A helical protein surface with exposed hydrophobic side chains poses a double problem: a binder must cover the nonpolar groups while accommodating the polar and charged ones among them. Here the target is a carrier domain-containing protein from Chryseobacterium sp. JM1, and the binder is a nanobody. Every structure described, and every gain, loss or lack of effect, is a computational estimate rather than a measurement.

Target sequence: MIPSFYVELENIPLTHNGKIDREKLPEISSSDLIKKEYIAPTTDLEKQLVEIWEEILGIGNIGITDNFFELGGNSMNVIRIIGEIQNKMGKLINVGTFLEAPTITELVLVINTLDSGEKKVFKTII

Starting nanobody: EVQLQASGGGLVQAGGSLRLSCAASRSIDAFLIYGWYRQAPGKQRELVASINIDNLAFYPDSVKGRFAISRDNAENTVYLQMNSLKPEDTAVYYCNTISNNFEEFWGQGTQVTVSS

Here is the predicted structure of the unmutated complex.
Amino acid sequence: MIPSFYVELENIPLTHNGKIDREKLPEISSSDLIKKEYIAPTTDLEKQLVEIWEEILGIGNIGITDNFFELGGNSMNVIRIIGEIQNKMGKLINVGTFLEAPTITELVLVINTLDSGEKKVFKTII
Amino acid sequence: EVQLQASGGGLVQAGGSLRLSCAASRSIDAFLIYGWYRQAPGKQRELVASINIDNLAFYPDSVKGRFAISRDNAENTVYLQMNSLKPEDTAVYYCNTISNNFEEFWGQGTQVTVSS
């Protein structure tokens, strides 16, 4: 089994002006950062989200724990990503929710929460 | 802080057109993005158009080619031109804006009803 290391964030740290406060994010040693610096997508949803982000940001090799804003994402990029998720998945993610979930791993959790049990919930309602 | 007032909704026959207006209480150059959203009864709210300060626009596939968003800085107003309307376009339409620090401001909705 490949060892993995994850950091849970209780709150998204923001500055007084509402920007992400990078100094309050947990710091991880350089050896841990190597394992977290690139984590490839494995599920279909993760792969779809990486594809969307890569097209809109114009960069490749996006890992599922990479922070959208550290990759250079801006507010129009957020809108385009939200719009493409709506196009392909029929779900609307608010900009405020995206700010609280700026990695693909976190965004997967948000999308699954909207499903309230994902495929079973869709089958039951439809 | 901004107050948004959406207007221009109404009843229209399928194939018809409407123009919605989103009047802002201050200069629309102060914000990064304006958007139009809609929500039909029992459905999730959905994005239908957005425009940034550089007039770069986004449309989802469901309305692309039929809807056009625009800005009028002199009138502090963002418009949604809706053409070739279909019964499935029936919804309450909302406008919003997003500030540089990602604060969202929403207007009250305006009802659009498209009869077959």
């Amino acid at each position: 089994m490949i060892p993995s290391f994850y950091v849970e964030l209780e709150n998204i740290p923001l500055t007084h002006n509402g920007k992400i406060d990078r100094e309050k994010l947990p710091e991880i040693s350089s050896s841990d950062l190597i394992k977290k610096e690139y984590i490839a997508p494995t599920t279909d949803l993760e792969k779809q989200l990486v594809e969307i982000w890569e097209e809109i940001l114009g960069i490749g090799n996006i890992g599922i724990t990479d922070n959208f804003f550290e990759l250079g994402g801006n507010s129009m990029n957020v809108i385009r990503i939200i719009g493409e998720i709506q196009n392909k998945m029929g779900k609307l993610i608010n900009v405020g929710t995206f700010l609280e979930a700026p990695t693909i791993t976190e965004l997967v959790l948000v999308i699954n929460t909207l499903d309230s049990g994902e495929k079973k919930v869709f089958k039951t309602i439809i | 802080e901004v107050q948004l007032q959406a207007s221009g909704g109404g009843l229209v026959q399928a194939g018809g057109s409407l123009r919605l207006s989103c009047a802002a209480s201050r200069s629309i150059d102060a914000f990064l993005i304006y958007g139009w959203y809609r929500q039909a009864p029992g459905k999730q709210r959905e994005l239908v158009a957005s425009i940034n300060i550089d007039n770069l626009a986004f449309y989802p596939d469901s309305v692309k080619g039929r809807f056009a968003i625009s800005r009028d800085n002199a009138e502090n107003t963002v418009y949604l031109q809706m053409n070739s309307l279909k019964p499935e376009d029936t919804a309450v339409y909302y406008c919003n804006t997003i500030s540089n620090n990602f604060e969202e401001f929403w207007g009250q909705g305006t009802q659009v009803t498209v009869s077959s």

Numbering is sequential along each chain and follows no antibody scheme. All three of the nanobody's binding loops (CDRs) meet the target at the outset. Ile33 in CDR1 rests on target Ser75, Met76 and Ile79. In CDR2, Asn52 meets target Met76 and Phe58 covers target Gly83. In CDR3, Ile98 contacts target Ile79 and Val95, Phe102 contacts target Phe69, Ser75 and Leu99, and Glu104 lies against target Val95. From the framework, Tyr37 and Arg45 touch target Leu92, while Leu47 and Asp61 form backbone hydrogen bonds with target Gln86 and Asn87, respectively.

Each variant is made from, and compared with, the best design so far, called the incumbent.

## Variant 1: N52Y

N52Y, in CDR2, scores far below the starting design. The binder's asparagine sits against target Met76, but with tyrosine in its place the complex cannot be modelled with confidence. A plausible inference is that a phenol ring needs more room than the target helix leaves here. The starting design remains the incumbent.

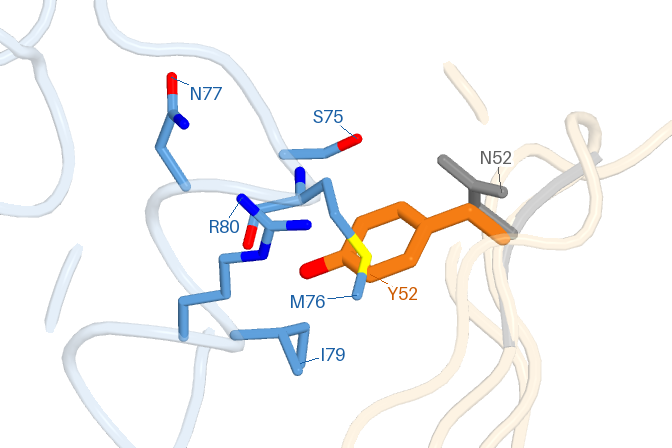
N52Y is overlaid on the earlier pose near target Met76, Ile79 and Arg80, with the old side chain gray, the new one orange and target residues blue. The close-ups each come from a single predicted structure, whose polar contacts are dashed; the text goes by what most predictions agree on, which may be fewer bonds.

## Variant 2: N101G

The CDR3 mutation N101G is predicted to be deleterious. Binder Asn101 has no persistent contact with the target, yet the glycine variant has no reliable placement, so lost side-chain contacts do not explain the result. Glycine frees the backbone and may loosen the loop that presents the neighboring Phe102. Asn101 stays.

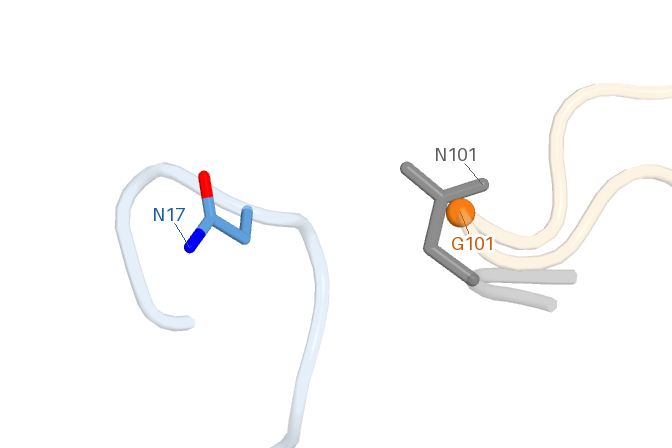
N101G is superimposed on the earlier pose, with target Asn17 drawn.

## Variant 3: F58H

With F58H in CDR2, the nanobody scores far below the incumbent. Binder Phe58 lies over target Gly83, whose lack of a side chain lets a flat ring approach the helix closely. Histidine is smaller and more polar, and probably covers this surface less well. The variant yields no dependable complex and is dropped.

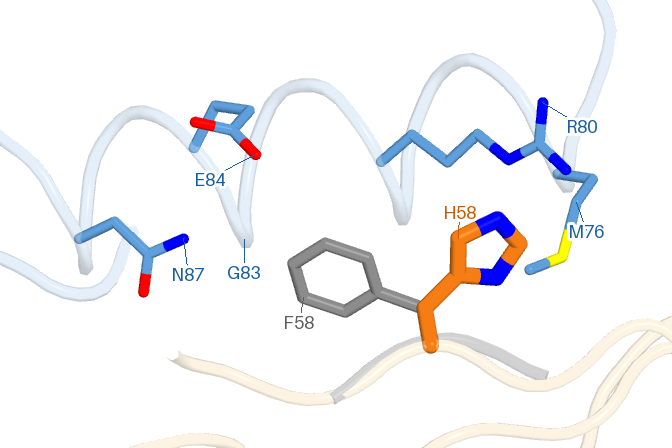
F58H is laid onto the earlier pose beside target Arg80, Gly83, Glu84 and Asn87.

## Variant 4: N52D

N52D scores above the incumbent and replaces it. Binder Asp52 rests on target Met76 just as the asparagine does, while binder Phe102 loses its contact with target Phe69. These contacts do not account for the gain. Aspartate preserves the shape of asparagine and adds a negative charge, which might suit a helix bearing target Arg80, although no salt bridge appears.

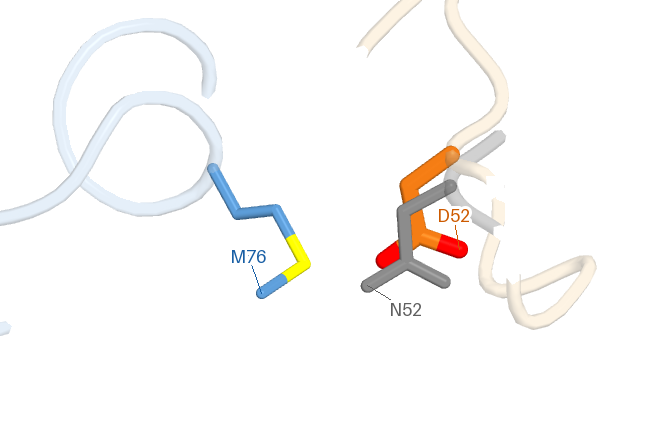
N52D is shown with target Met76.

## Variant 5: N100R+F102W

The CDR3 pair N100R+F102W is predicted to be beneficial, and both mutations are carried forward. In the incumbent, binder Phe102 contacts only target Leu99. Trp102 keeps that contact and extends to target Phe69, Ser75, Val78 and Val95, a mostly hydrophobic patch well matched to a broad indole ring. The gain comes despite the loss of a hydrogen bond from binder Glu104 to the backbone of target Val95.

Binder position 100 makes no lasting contact as either asparagine or arginine. The visible change in packing is thus at the tryptophan, but this comparison alone cannot divide the credit.

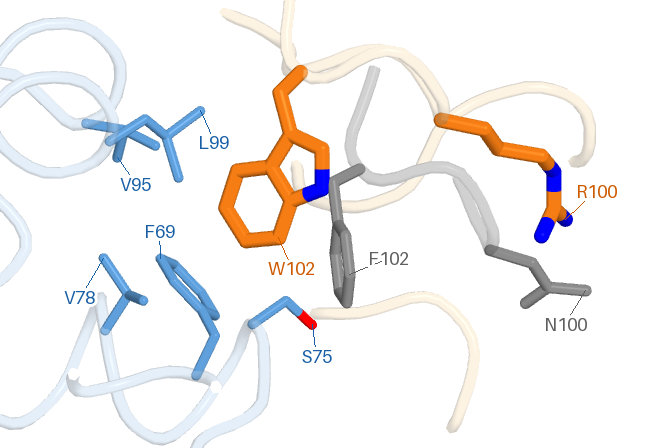
N100R+F102W is shown with target Phe69, Ser75, Val78, Val95 and Leu99.

## Variant 6: W102L

W102L scores below the new incumbent. Of the patch covered by binder Trp102, leucine reaches only target Leu99. Because binder Arg100 is unchanged, the comparison isolates position 102 and suggests that hydrophobicity is not enough: the side chain also needs breadth. Tryptophan is retained.

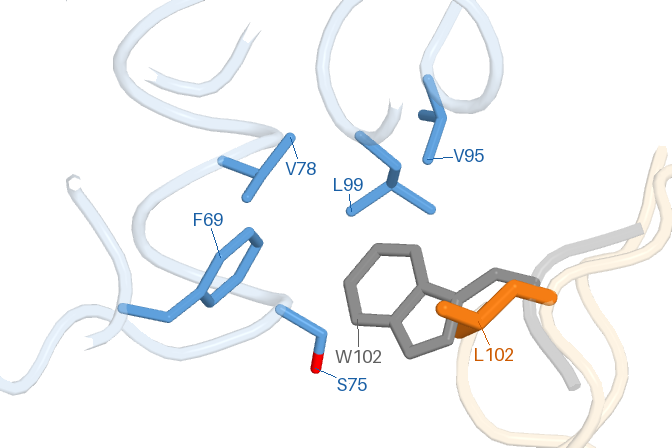
W102L appears beside target Phe69, Ser75, Val78, Val95 and Leu99.

## Variant 7: D52Y

A strongly deleterious effect is predicted for D52Y. The compact binder Asp52 lies against target Met76, whereas the tyrosine variant finds no convincing orientation. Tyrosine fares poorly here whether it replaces a neutral or a charged residue, which points to its bulk more than to the lost charge. Asp52 is kept.

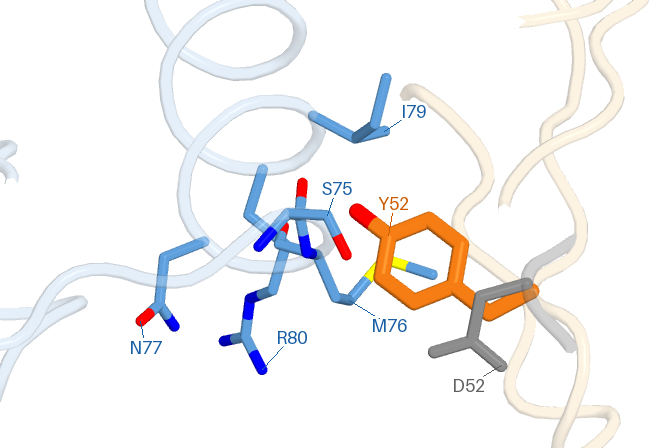
D52Y is overlaid on the earlier pose near target Ser75, Met76, Asn77, Ile79 and Arg80.

## Variant 8: L56I+E104R

L56I+E104R scores far below the incumbent, and neither mutation is kept. Both original residues make only light contact, Leu56 in CDR2 with target Met76 and Glu104 in CDR3 with target Asn94, Val95 and Gly96. The variant nevertheless cannot be placed with confidence. Isoleucine moves a branch next to the backbone, while arginine reverses a charge and adds length; either or both could be responsible.

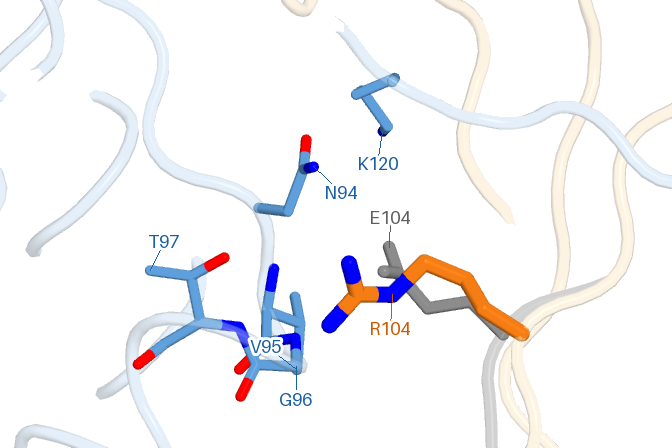
E104R is laid onto the earlier pose near target Asn94, Val95, Gly96 and Lys120.

## Variant 9: E104W

E104W is predicted to be strongly deleterious. Binder Glu104 only grazes target Asn94, Val95 and Gly96, but substituting tryptophan leaves the whole binding arrangement uncertain. Light contact need not mean spare room. The ring may crowd this stretch of the target, or the negative charge may matter in a way the contacts do not show. The incumbent stands.

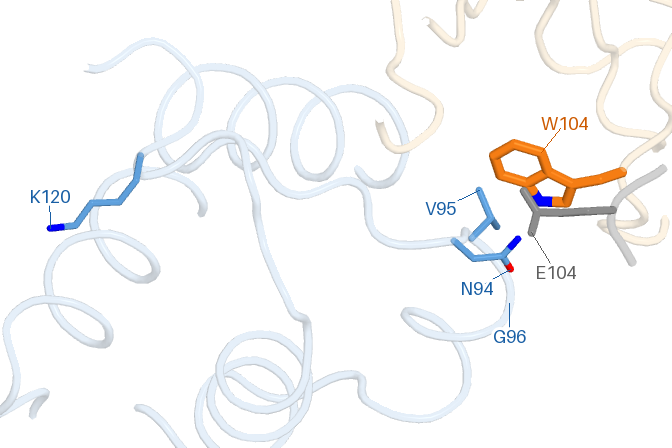
E104W is shown with target Asn94, Val95, Gly96 and Lys120.

## Variant 10: I51Y

The I51Y variant, altered in CDR2, scores below the incumbent and is set aside. Binder Ile51 brushes target Met76, and tyrosine makes no consistent target contact. So small a loss hardly explains the outcome, and the larger ring may instead disturb the nanobody's own packing beneath the loop.

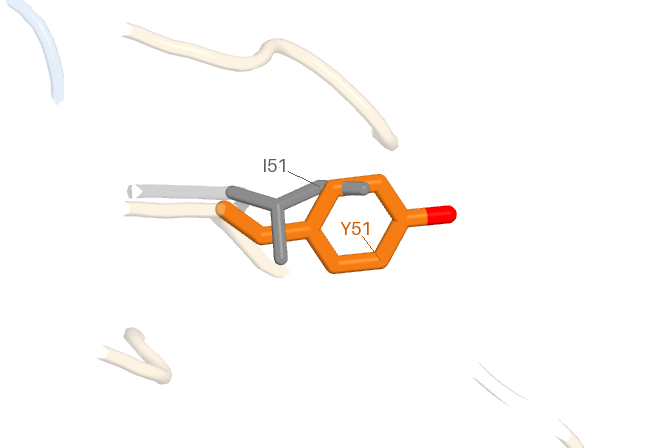
I51Y is shown with no target residue close enough to be drawn.

## Variant 11: W102T+F105E

Together, the CDR3 mutations W102T+F105E are predicted to be deleterious. Binder Thr102 still touches target Leu99 but gives up target Phe69, Ser75, Val78 and Val95. Binder position 105 has no stable target contact before or after. The uncovered patch is a reasonable explanation, though a cost from the new glutamate cannot be excluded. Both mutations are discarded.

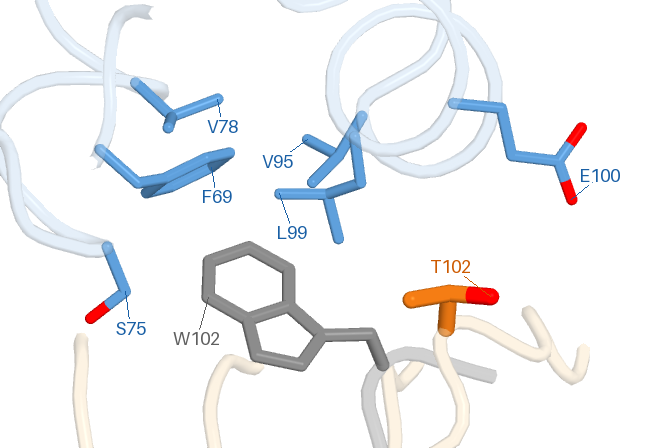
W102T appears with target residues including Phe69, Val78, Val95 and Leu99.

## Variant 12: W102I

W102I scores below the incumbent. Binder Ile102 retains only the contact with target Leu99, and the nanobody shifts on the target. Isoleucine, leucine and threonine all leave the same part of the patch untouched, supporting the inference that the reach of the indole matters. Trp102 stays.

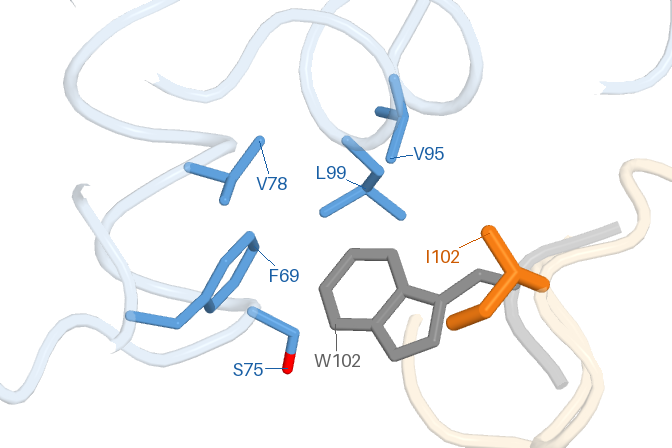
W102I is shown against target Phe69, Ser75, Val78, Val95 and Leu99.

## Variant 13: F105Y

F105Y is predicted to be neutral, so the incumbent is unchanged. Neither ring at this CDR3 position engages the target steadily, which may be why the added hydroxyl is tolerated. Elsewhere, binder Ile33 gains a contact with target Met76 and binder Phe58 loses one with target Ile79, with no evident net effect.

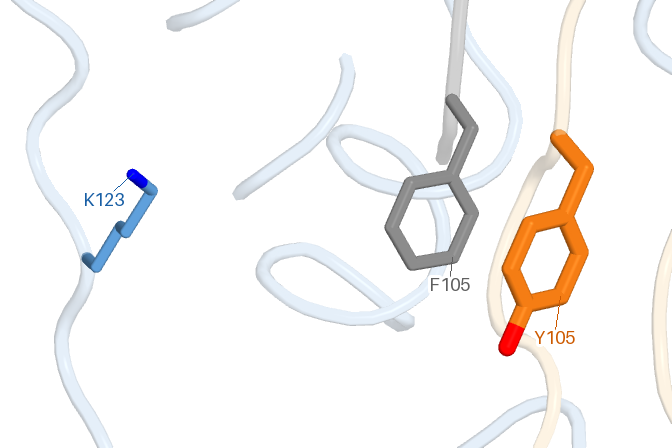
F105Y is shown with target Lys123.

## Variant 14: I33N+D52V

The combination I33N+D52V scores far below the incumbent and is not adopted. Binder Ile33 lies on target Ser75 and Ile79, and binder Asp52 on target Met76; with both replaced, no reliable complex emerges. Asparagine would put a polar amide against a largely nonpolar surface, while valine removes a charge and adds branching. Their separate effects are unknown.

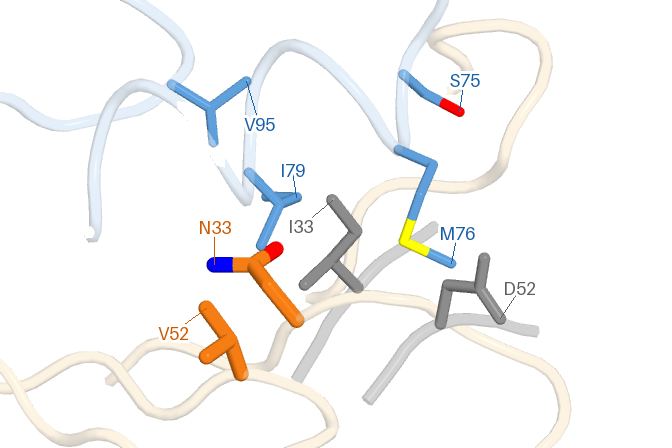
I33N+D52V appears with target Ser75, Met76, Ile79 and Val95.

## Variant 15: L56D

L56D scores far above the incumbent and takes its place. Where binder Leu56 merely skims target Met76, Asp56 forms a salt bridge with target Arg80. The adjacent binder Ala57 gains a backbone hydrogen bond to the same arginine. Target Met76 meanwhile gains contact with binder Ile33 and loses it with binder Asp52.

The likely source of the improvement is the exchange of a marginal hydrophobic contact for a charge pair supported by a hydrogen bond. The guanidinium group of arginine suits this arrangement because it can donate to several acceptors at once.

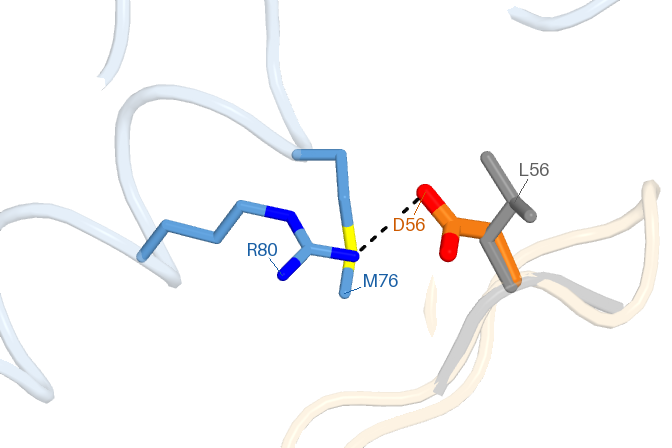
L56D is shown with target Met76 and Arg80, the earlier binder being laid onto the new pose.

## Variant 16: A57T

A57T, in CDR2, scores about level with the incumbent and is not carried forward. Binder Thr57 keeps the backbone hydrogen bond to target Arg80, and binder Asp52 regains contact with target Met76. A bond made through the main chain can survive a modest side-chain change, which probably explains the tolerance.

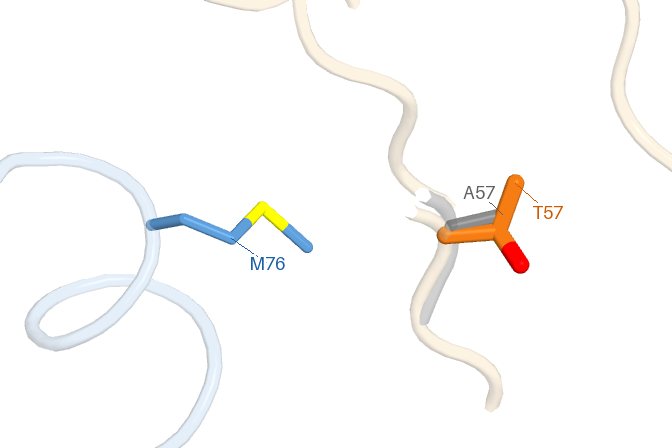
A57T is shown with target Met76.

## The resulting design

The best design overall is variant 15, which carries N52D+L56D+N100R+F102W. It scores far above the starting nanobody, and its interface is predicted with confidence.

Final nanobody: EVQLQASGGGLVQAGGSLRLSCAASRSIDAFLIYGWYRQAPGKQRELVASIDIDNDAFYPDSVKGRFAISRDNAENTVYLQMNSLKPEDTAVYYCNTISRNWEEFWGQGTQVTVSS

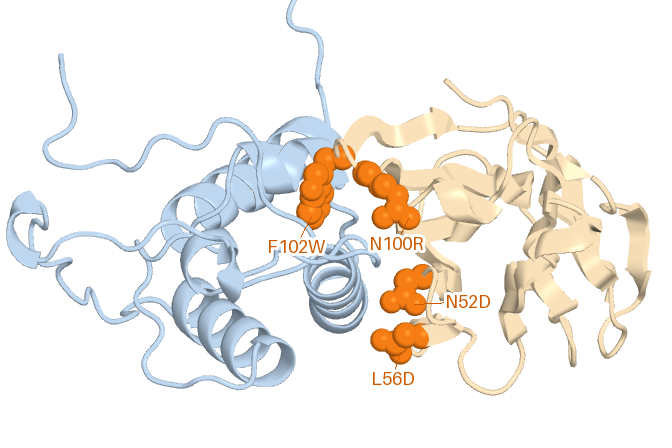
The whole final complex is shown with the target pale blue, the binder pale orange and the side chains that differ from the start as orange spheres.

## What the site favors

The predictions favor broad hydrophobic coverage combined with a well-placed negative charge. At binder position 102 they prefer tryptophan, which spans target Phe69, Ser75, Val78, Val95 and Leu99, to the smaller leucine or isoleucine. At binder position 56 they prefer aspartate, paired with target Arg80 and assisted by the backbone of binder residue 57, where alanine and threonine serve alike. Binder position 52 does best with a compact polar residue, aspartate ahead of asparagine, and position 58 with phenylalanine rather than histidine over target Arg80 and Gly83.

The favored design also keeps binder Ile33 on target Ser75, Met76 and Ile79, binder Ile98 and Glu104 on target Val95, and the framework contacts with target Gln86, Asn87 and Leu92. Of these binder residues, only Glu104 is tested by a single mutation.

In the binder, the predictions argue against tyrosine at 51 or 52, tryptophan at 104 and glycine at 101. They also disfavor L56I+E104R and I33N+D52V as pairs. Added bulk or backbone freedom deserves caution even at positions that make little direct contact with the target.